User: The target is Ferritin and Dps, with this sequence: MAKRGNSIIKGLEIDEIIKVLNKAYADEWLAYYQYFIEAKVIQGIMKDVAIVELTQHANDELRHANMVANRILQLGGTPLLNPKDWFTHTNCGYEEPTNYFKRLH
The starting minibinder is: PPELVRRRFDTLADAKRFLVAEGLMPEGSPPLAVGEIPEGKVLLVQNPEDPDRAAVLIMPADAPPDDDDAPVNVIYRPAQ

This is the structural model for those sequences.
């Protein structure tokens, strides 16, 4: 029979979680923007179908960014206030949509 | 508001049941994996209705986020 127990969380563990959440927050914003701008610039005879898909992905990333920001606040942290910091906190690189036709193939 | 606490559950299924019973998680709303700390994979409970009762899950790094049998720690604010 498993023992029940709560322990007081240490401030260092919360700080580590907030750091990861701010990284995720930056990742969600950059992913949102990448899908958003791809939907605006995509070309080709199948562009109307691709625009719908890209816009749906952008909306999903925006929803996730909102949730992550709220969770950071609820844990006592501050979501990254300056968009310039999104680029310094992300692991995934932003790619300009110069090769978007490859994604449709 | 009460201090954040950490509680271990032997399985993710038990943790989800607890979170639903506490009103910290809607039924049928899978947690969202958002990253990793040294202690493991970090997941967020989606759509909490009480903003002061945040819940975060930490699972083993090698467990899939939907592994209902995996052990998990829940970080949350107990009810007043």
């Amino acid at each position: 029979m498993a023992k029940r127990g709560n322990s007081i969380i240490k401030g260092l563990e919360i700080d580590e979680i907030i750091k990861v959440l701010n990284k995720a927050y930056a990742d969600e914003w950059l992913a949102y923007y990448q899908y958003f701008i791809e939907a605006k610039v995509i070309q080709g005879i199948m562009k109307d179908v691709a625009i719908v898909e890209l816009t749906q992905h952008a909306n999903d990333e925006l929803r996730h960014a909102n949730m992550v920001a709220n969770r950071i606040l609820q844990l006592g942290g501050t979501p990254l206030l300056n968009p310039k910091d999104w680029f310094t906190h992300t692991n995934c690189g932003y790619e300009e949509p110069t090769n978007y036709f490859k994604r449709l193939h | 508001p009460p201090e954040l606490v950490r509680r271990r559950f032997d399985t993710l299924a038990d943790a989800k049941r607890f979170l639903v019973a506490e009103g910290l998680m809607p039924e049928g709303s899978p947690p969202l994996a958002v990253g990793e700390i040294p202690e493991g994979k970090v997941l967020l409970v989606q759509n909490p209705e009480d903003p002061d009762r945040a819940a975060v899950l930490i699972m083993p790094a090698d467990a899939p986020p939907d592994d209902d049998d995996a052990p998990v720690n829940v970080i949350y604010r107990p009810a007043q």

Expert: Every structure and outcome here is a prediction, with no measurement of binding behind it.

User: The first candidate is L4I+R6F+D10E+R77I. The binder's L4 packs on target L75, R6 forms a salt bridge with target E13, R77 hydrogen-bonds to the backbone of target Q74, and D10 has no steady partner. What happens?

Expert: The edits are predicted to stabilize the complex, making this the running best. I4 keeps target L75, F6 packs on K10, I77 packs on Q74, and E10 remains unpaired. Nonpolar packing may outweigh the lost polar bonds, though binder I37, V45 and I75 also lose contacts and no edit can be credited alone.

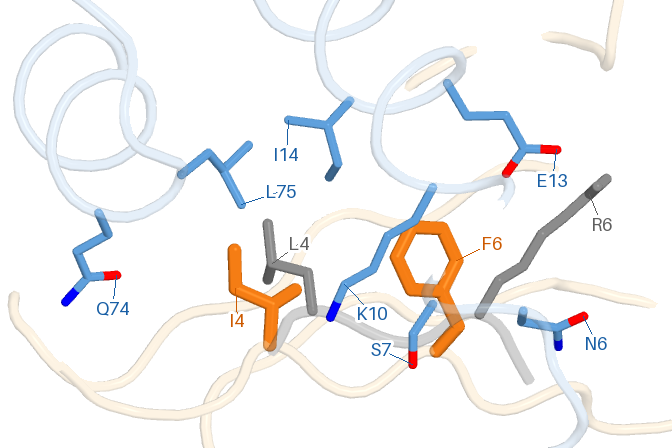
R6F and L4I near target K10, E13 and L75, with old side chains gray, new ones orange and target residues blue. Dashes in these pictures mark polar contacts in a single prediction; some don't hold up in repeat predictions, and the text doesn't count them.

User: What about G35S+P38Y+R53V? Binder G35 grazes target V20, while P38 and R53 have no lasting contacts.

Expert: The predicted effect is strongly negative, and no reliable pose emerges. The old contacts don't explain it; replacing a glycine and a proline may disturb the binder's backbone.

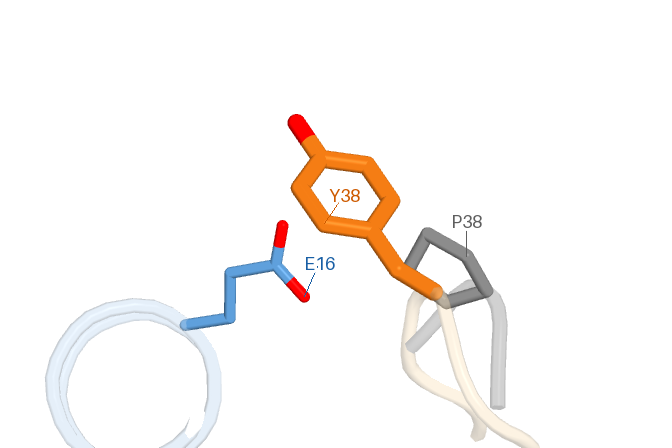
P38Y near target E16, overlaid on the earlier pose.

User: In E39R+A54Y, binder E39 sits near the like-charged target E13, and A54 packs on target R71. How does it fare?

Expert: It is predicted to destabilize the complex greatly, leaving the binder's placement uncertain. Reversing the charge should ease repulsion, so the bulk of tyrosine beside target R71 is one suspect.

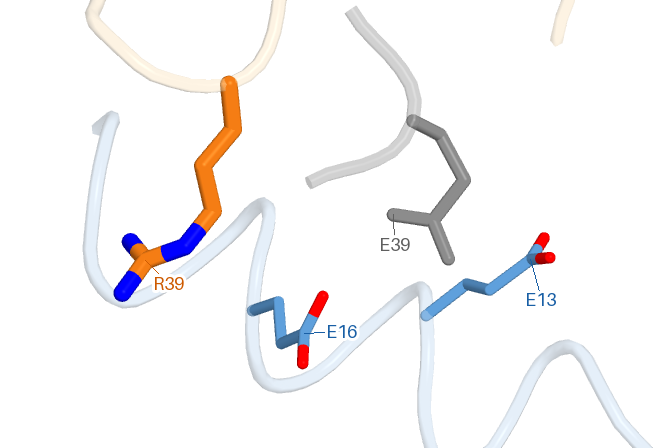
E39R near target E13 and E16, overlaid on the earlier pose.

User: And L44F+Q46I+I58L? Binder L44 packs on target L21, V68 and R71, Q46 on M67, and I58 on I17.

Expert: A large negative effect is predicted, with no trustworthy pose. Phenylalanine may fit poorly where leucine nestles between the target's helices, and isoleucine gives up glutamine's capacity for hydrogen bonds.

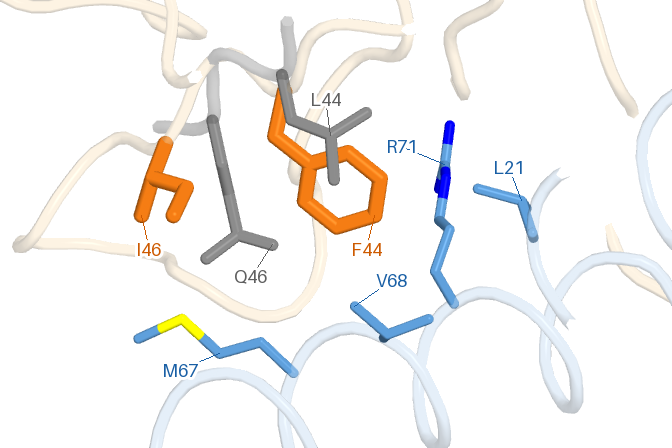
L44F and Q46I with target L21, M67, V68 and R71.

User: What does L12R+A54V do? Binder L12, in a helix, has no stable partner on the target, and A54 lies against target R71.

Expert: The pair is predicted to destabilize the complex severely, and the pose is unresolved. Even valine may be too big at 54, or arginine at 12 may upset the binder's fold.

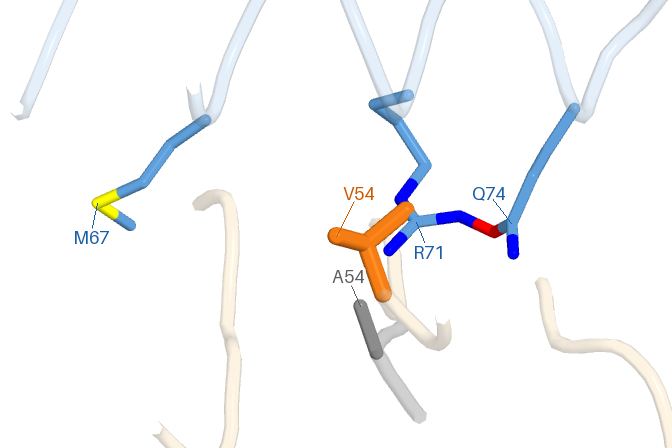
A54V near target M67, R71 and Q74, overlaid on the earlier pose.

User: Consider F6S+I37R+L44Y. Binder F6 rests on target K10, I37 on E16 and V20, and L44 on L21, V68 and R71.

Expert: The predicted effect is very negative, with no dependable arrangement. Each edit makes a hydrophobic side chain more polar, which probably costs packing, and position 44 again receives a ring.

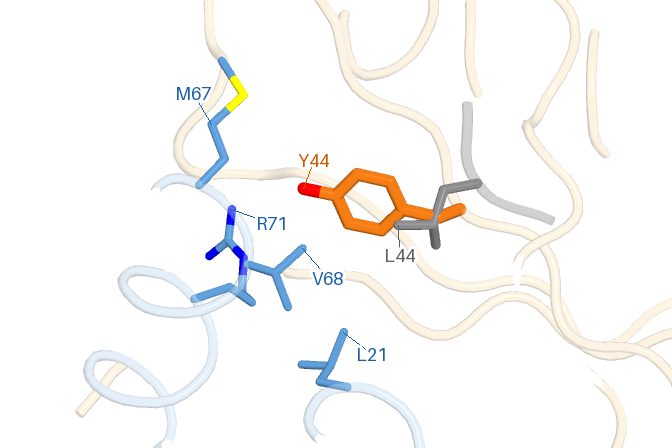
L44Y with target L21, M67, V68 and R71.

User: How about V34K+D52L? Binder V34 packs on target L21 and A24, and D52 has a backbone hydrogen bond with target Q74.

Expert: These are predicted to destabilize the complex, and the docking is uncertain. Lysine brings a charge to a nonpolar patch, while leucine might reshape the loop that meets Q74.

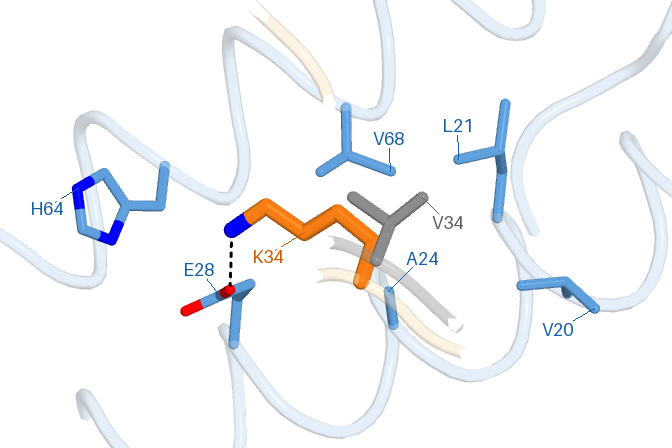
V34K with target V20, L21, A24 and H64.

User: Take F6W+A54Q+I77M, where binder F6 contacts target K10, A54 contacts R71 and I77 contacts Q74.

Expert: Here the predicted effect is sharply negative, without a convincing pose. Enlarging 54 has now accompanied repeated losses, suggesting little room beside target R71, though the other edits could contribute.

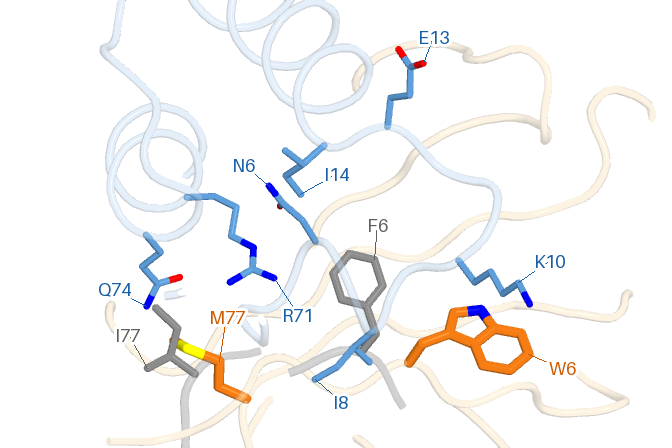
F6W and I77M with target K10, E13, R71 and Q74.

User: What of L32N+V34I+G35Y+I37N? Along this binder strand, L32 packs on target H64 and M67, V34 on L21 and A24, and I37 on E16 and V20, while G35 brushes V20.

Expert: The set is predicted to destabilize the complex heavily, and no clear pose forms. The asparagines probably strip hydrophobic cover from the target's helices, and tyrosine may crowd V20.

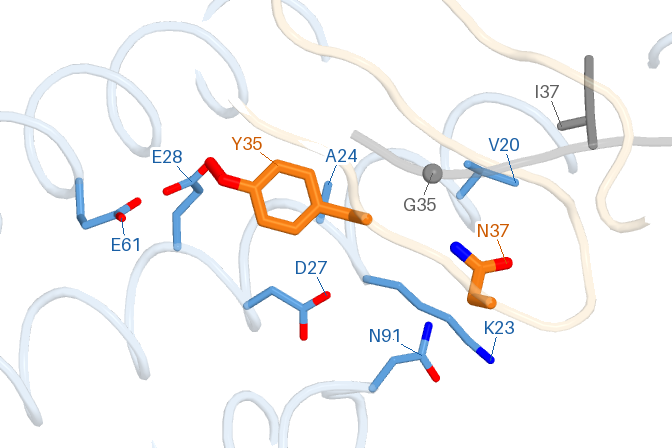
G35Y and I37N with target V20, K23, A24 and D27.

User: And I4P+P51D? Both are in binder loops, with I4 against target L75 and P51 lightly touching target N70 and R71.

Expert: The predicted effect is positive, so this becomes the running best. The pose shifts, P4 still packs on target L75, and D51 makes a backbone hydrogen bond with R71. Proline may stiffen one loop, while removing it from the other may free that backbone to bond.

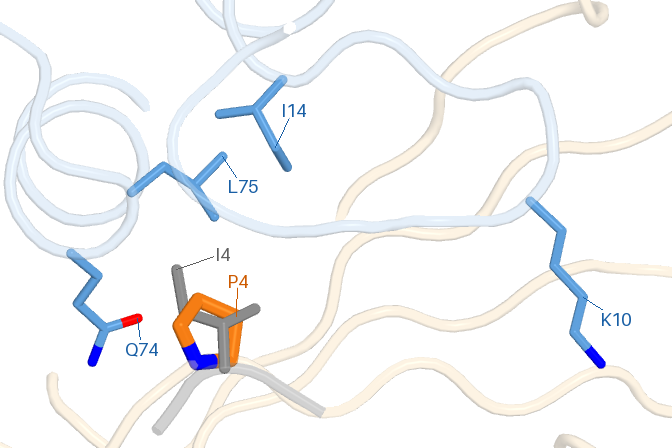
I4P with target K10, I14, Q74 and L75.

User: How does E36L+L44R+I58L compare? Binder E36 skims target V20, L44 packs on L21, V68 and R71, and I58 now packs on L12.

Expert: It is predicted to destabilize the complex markedly, with the pose left in doubt. Arginine at 44 would put a positive charge among nonpolar residues and beside target R71, a likely penalty.

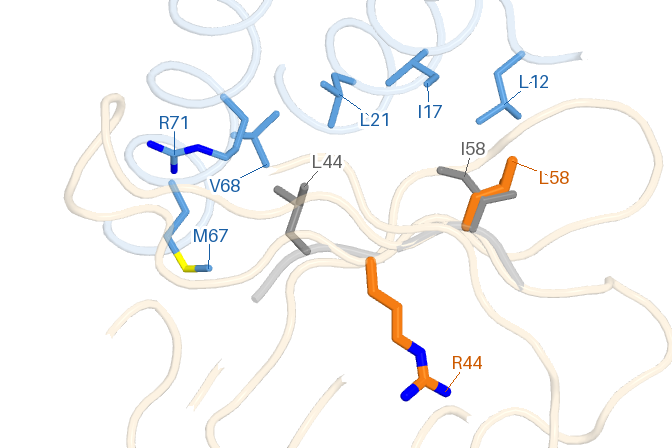
L44R and I58L near target L12, L21, V68 and R71, overlaid on the earlier pose.

User: Now L32A+V34D+E39D+Q46F. Binder L32 covers target H64 and M67, V34 covers L21 and A24, and E39 packs on G11 and L12. Q46 packs on M67 and hydrogen-bonds to R71.

Expert: The predicted effect is large and negative, and the binder finds no definite position. Plausible costs include less packing at 32, a buried charge at 34 and a side chain at 46 that cannot bond as glutamine does.

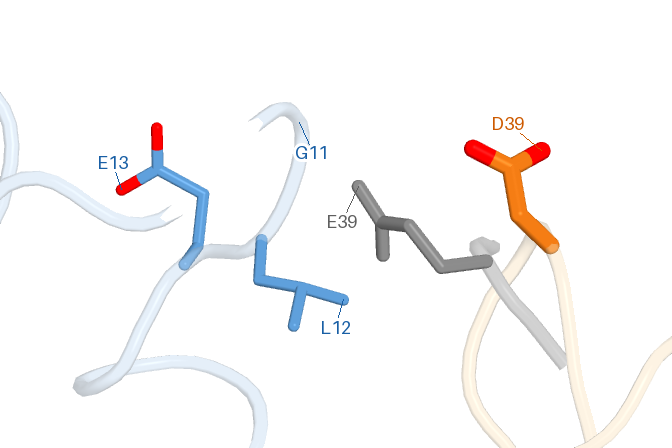
E39D near target G11, L12 and E13, overlaid on the earlier pose.

User: What about V34I+L44H+D51W+V56R? Binder V34 meets target L21 and A24, and L44 meets L21, V68 and R71. D51 has its backbone bond with R71, and V56 grazes I17 and L75.

Expert: Together they are predicted to destabilize the complex substantially, yielding no credible pose. Histidine and arginine bring polarity to a largely nonpolar surface, and the extra bulk may not fit.

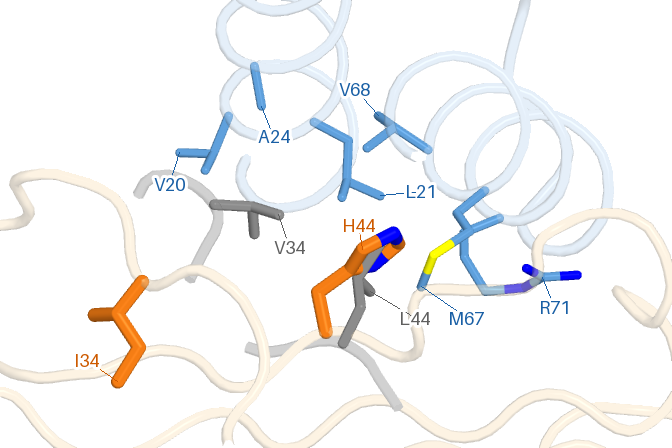
L44H and V34I near target L21, A24, V68 and R71, overlaid on the earlier pose.

User: And E36R+A54G+I77V? Binder E36 only brushes target V20, A54 packs on R71, and I77 packs on Q74.

Expert: The predicted effect is strongly positive, and this is the new running best. R36 still only brushes target V20, G54 lightly touches R71 and Q74, and V77 keeps Q74. Elsewhere, binder L44 gains packing on target M67, Q46 a hydrogen bond to N70, and D51 one to N66. Glycine may let the binder settle closer, consistent with the larger residues tried at 54, but its share isn't isolated.

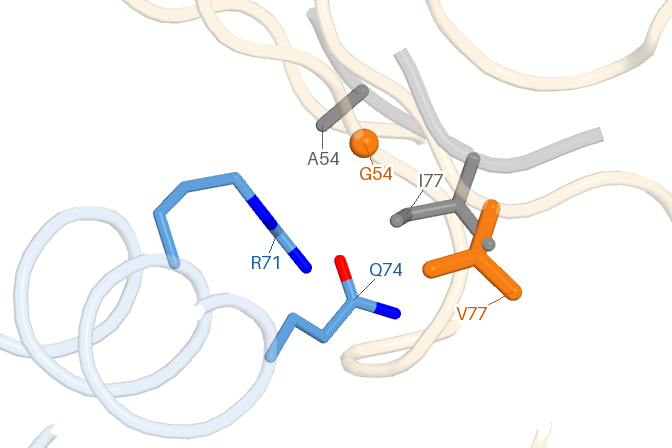
A54G and I77V with target R71 and Q74.

User: What follows from L32A+L44K+D52L+I58L? Binder L32 packs on target H64 and M67, and L44 on L21, M67, V68 and R71. D52 has its backbone bond with Q74, and I58 skims L12 and I17.

Expert: A major negative effect is predicted, with no reliable placement. Shrinking one leucine and putting a charge in place of another probably undermines the packing around target M67.

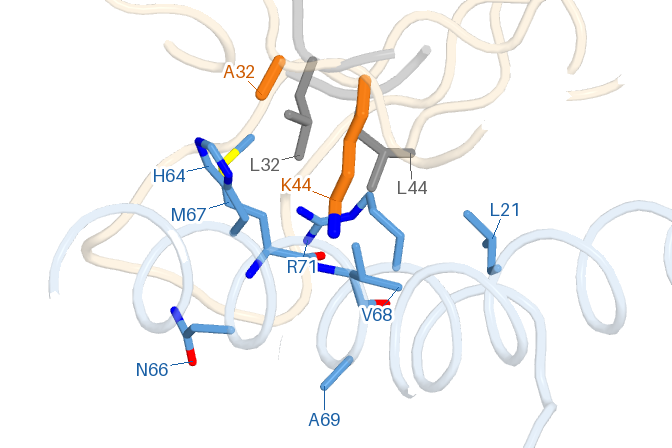
L44K and L32A near target L21, H64, M67 and R71, overlaid on the earlier pose.

User: Consider F6M+L32V+Q46L+V56T. Binder F6 now packs on target I9 and L12, L32 on H64 and M67, and V56 on R71. Q46 packs on M67 and hydrogen-bonds to N70 and R71.

Expert: This is predicted to destabilize the complex greatly. The pose shifts: M6 just reaches target K10, V32 has no steady partner, T56 grazes I17 and L21, and L46 packs on H64 and M67 without glutamine's bonds. Binder V42 gains target V20, and P48 and D51 engage R63. That apparently cannot offset the losses, which include binder V34 on target L21, I37 on V20 and L44 on M67.

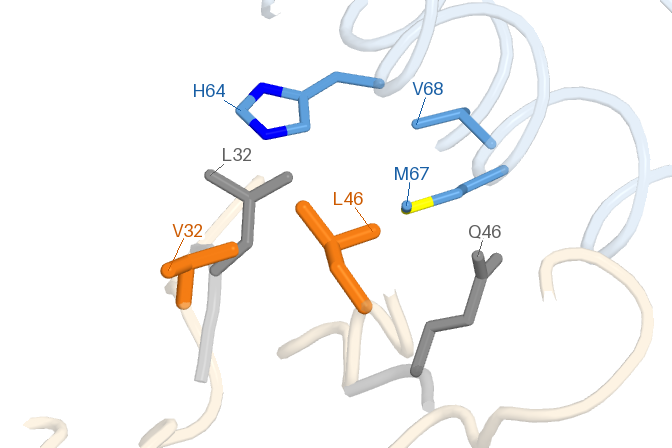
Q46L and L32V near target H64, M67 and V68, with the old binder overlaid on the new pose.

User: How about G35E+D51L? Binder G35 lightly touches target V20. D51 hydrogen-bonds to target N66 and N70, packs on N70 and has a backbone bond with R71.

Expert: The predicted effect is negative. L51 keeps only the backbone bond. E35 packs on target V20 and hydrogen-bonds to N91, but sits near the like-charged D27. The pose moves, and despite some new contacts, binder V34 and L44 leave target L21 and I37 leaves I17. Lost bonds, repulsion and displaced packing could all contribute.

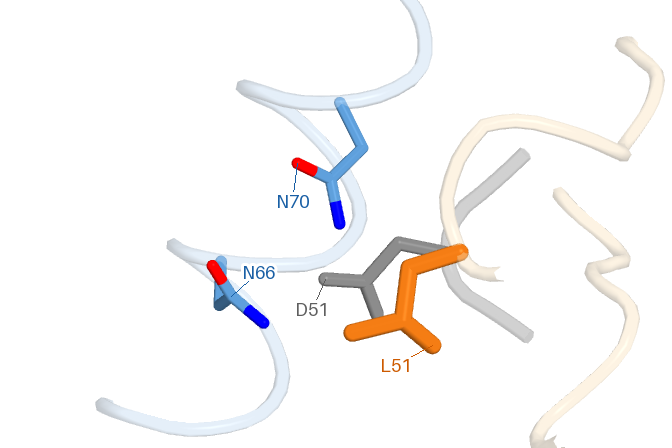
D51L with target N66 and N70.

User: And F6W+Q46D? Binder F6 lies on target I9 and L12, while Q46 packs on M67 and bonds to N70 and R71.

Expert: The pair is predicted to destabilize the complex severely. W6 extends its packing to target N6 and I17, and D46 keeps M67 and forms a salt bridge with R63. However, glutamine's bonds vanish, binder D51 loses its bond to target N70, and I37 leaves V20. The network around N70 seems to matter more than the new contacts.

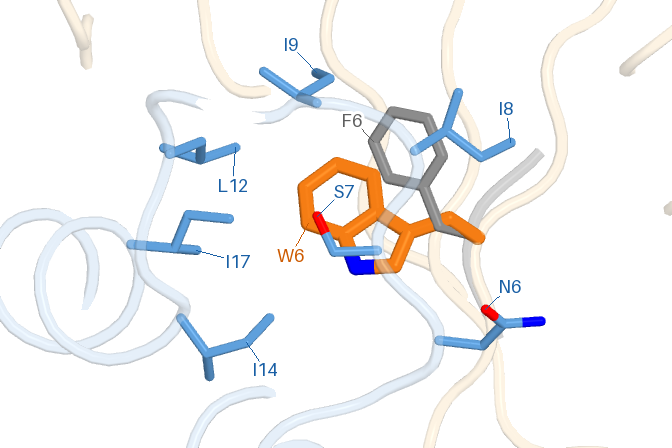
F6W with target N6, I9, L12 and I17.

User: What does F6Y+R53E+A55I+I58Y do? Binder F6 packs on target I9 and L12, R53 and A55 graze R71, and I58 grazes L12 and I17.

Expert: Its predicted effect is strongly negative, and the pose is indeterminate. Larger side chains may crowd the interface or the binder's sheet, but the contacts don't single out a cause.

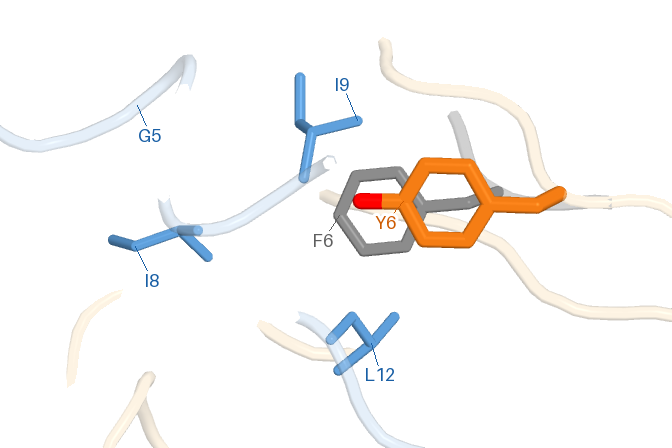
F6Y with target G5, I8, I9 and L12.

User: Which design is best overall, and what does this target want?

Expert: The best carries L4P+R6F+D10E+E36R+P51D+A54G+R77V. It has a confidently modelled interface and is predicted to stabilize the complex far more than the starting binder does. Its sequence is: PPEPVFRRFETLADAKRFLVAEGLMPEGSPPLAVGRIPEGKVLLVQNPEDDDRGAVLIMPADAPPDDDDAPVNVIYVPAQ

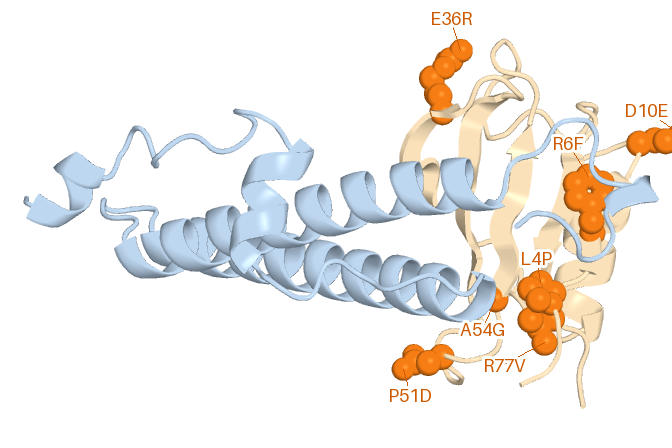
The whole final complex, with the target pale blue, the binder pale orange and side chains that differ from the start as orange spheres.

The predictions favor medium-sized aliphatic side chains across the target's helices: binder L44 on target L21, M67, V68 and R71, L32 on H64 and M67, V34 on L21 and A24, I37 on E16, I17 and V20, and V56 on R71. Around these, they favor nonpolar packing by binder F6 on target I9 and L12, I75 on L12, P4 on L75 and V77 on Q74.

They also favor a polar edge, with binder Q46 hydrogen-bonding to target N70 and R71, D51 to N66, N70 and R71, and D52 to Q74 through a backbone bond. Position 54 appears to need minimal bulk, as in glycine.

Since edits always come in groups, preferences at single positions are inferences. With that limit, the predictions favor avoiding rings or charges at binder position 44, charges at 34, polar replacements at 37, shorter side chains at 32, larger ones at 54, and edits that sacrifice the hydrogen bonds of 46 and 51.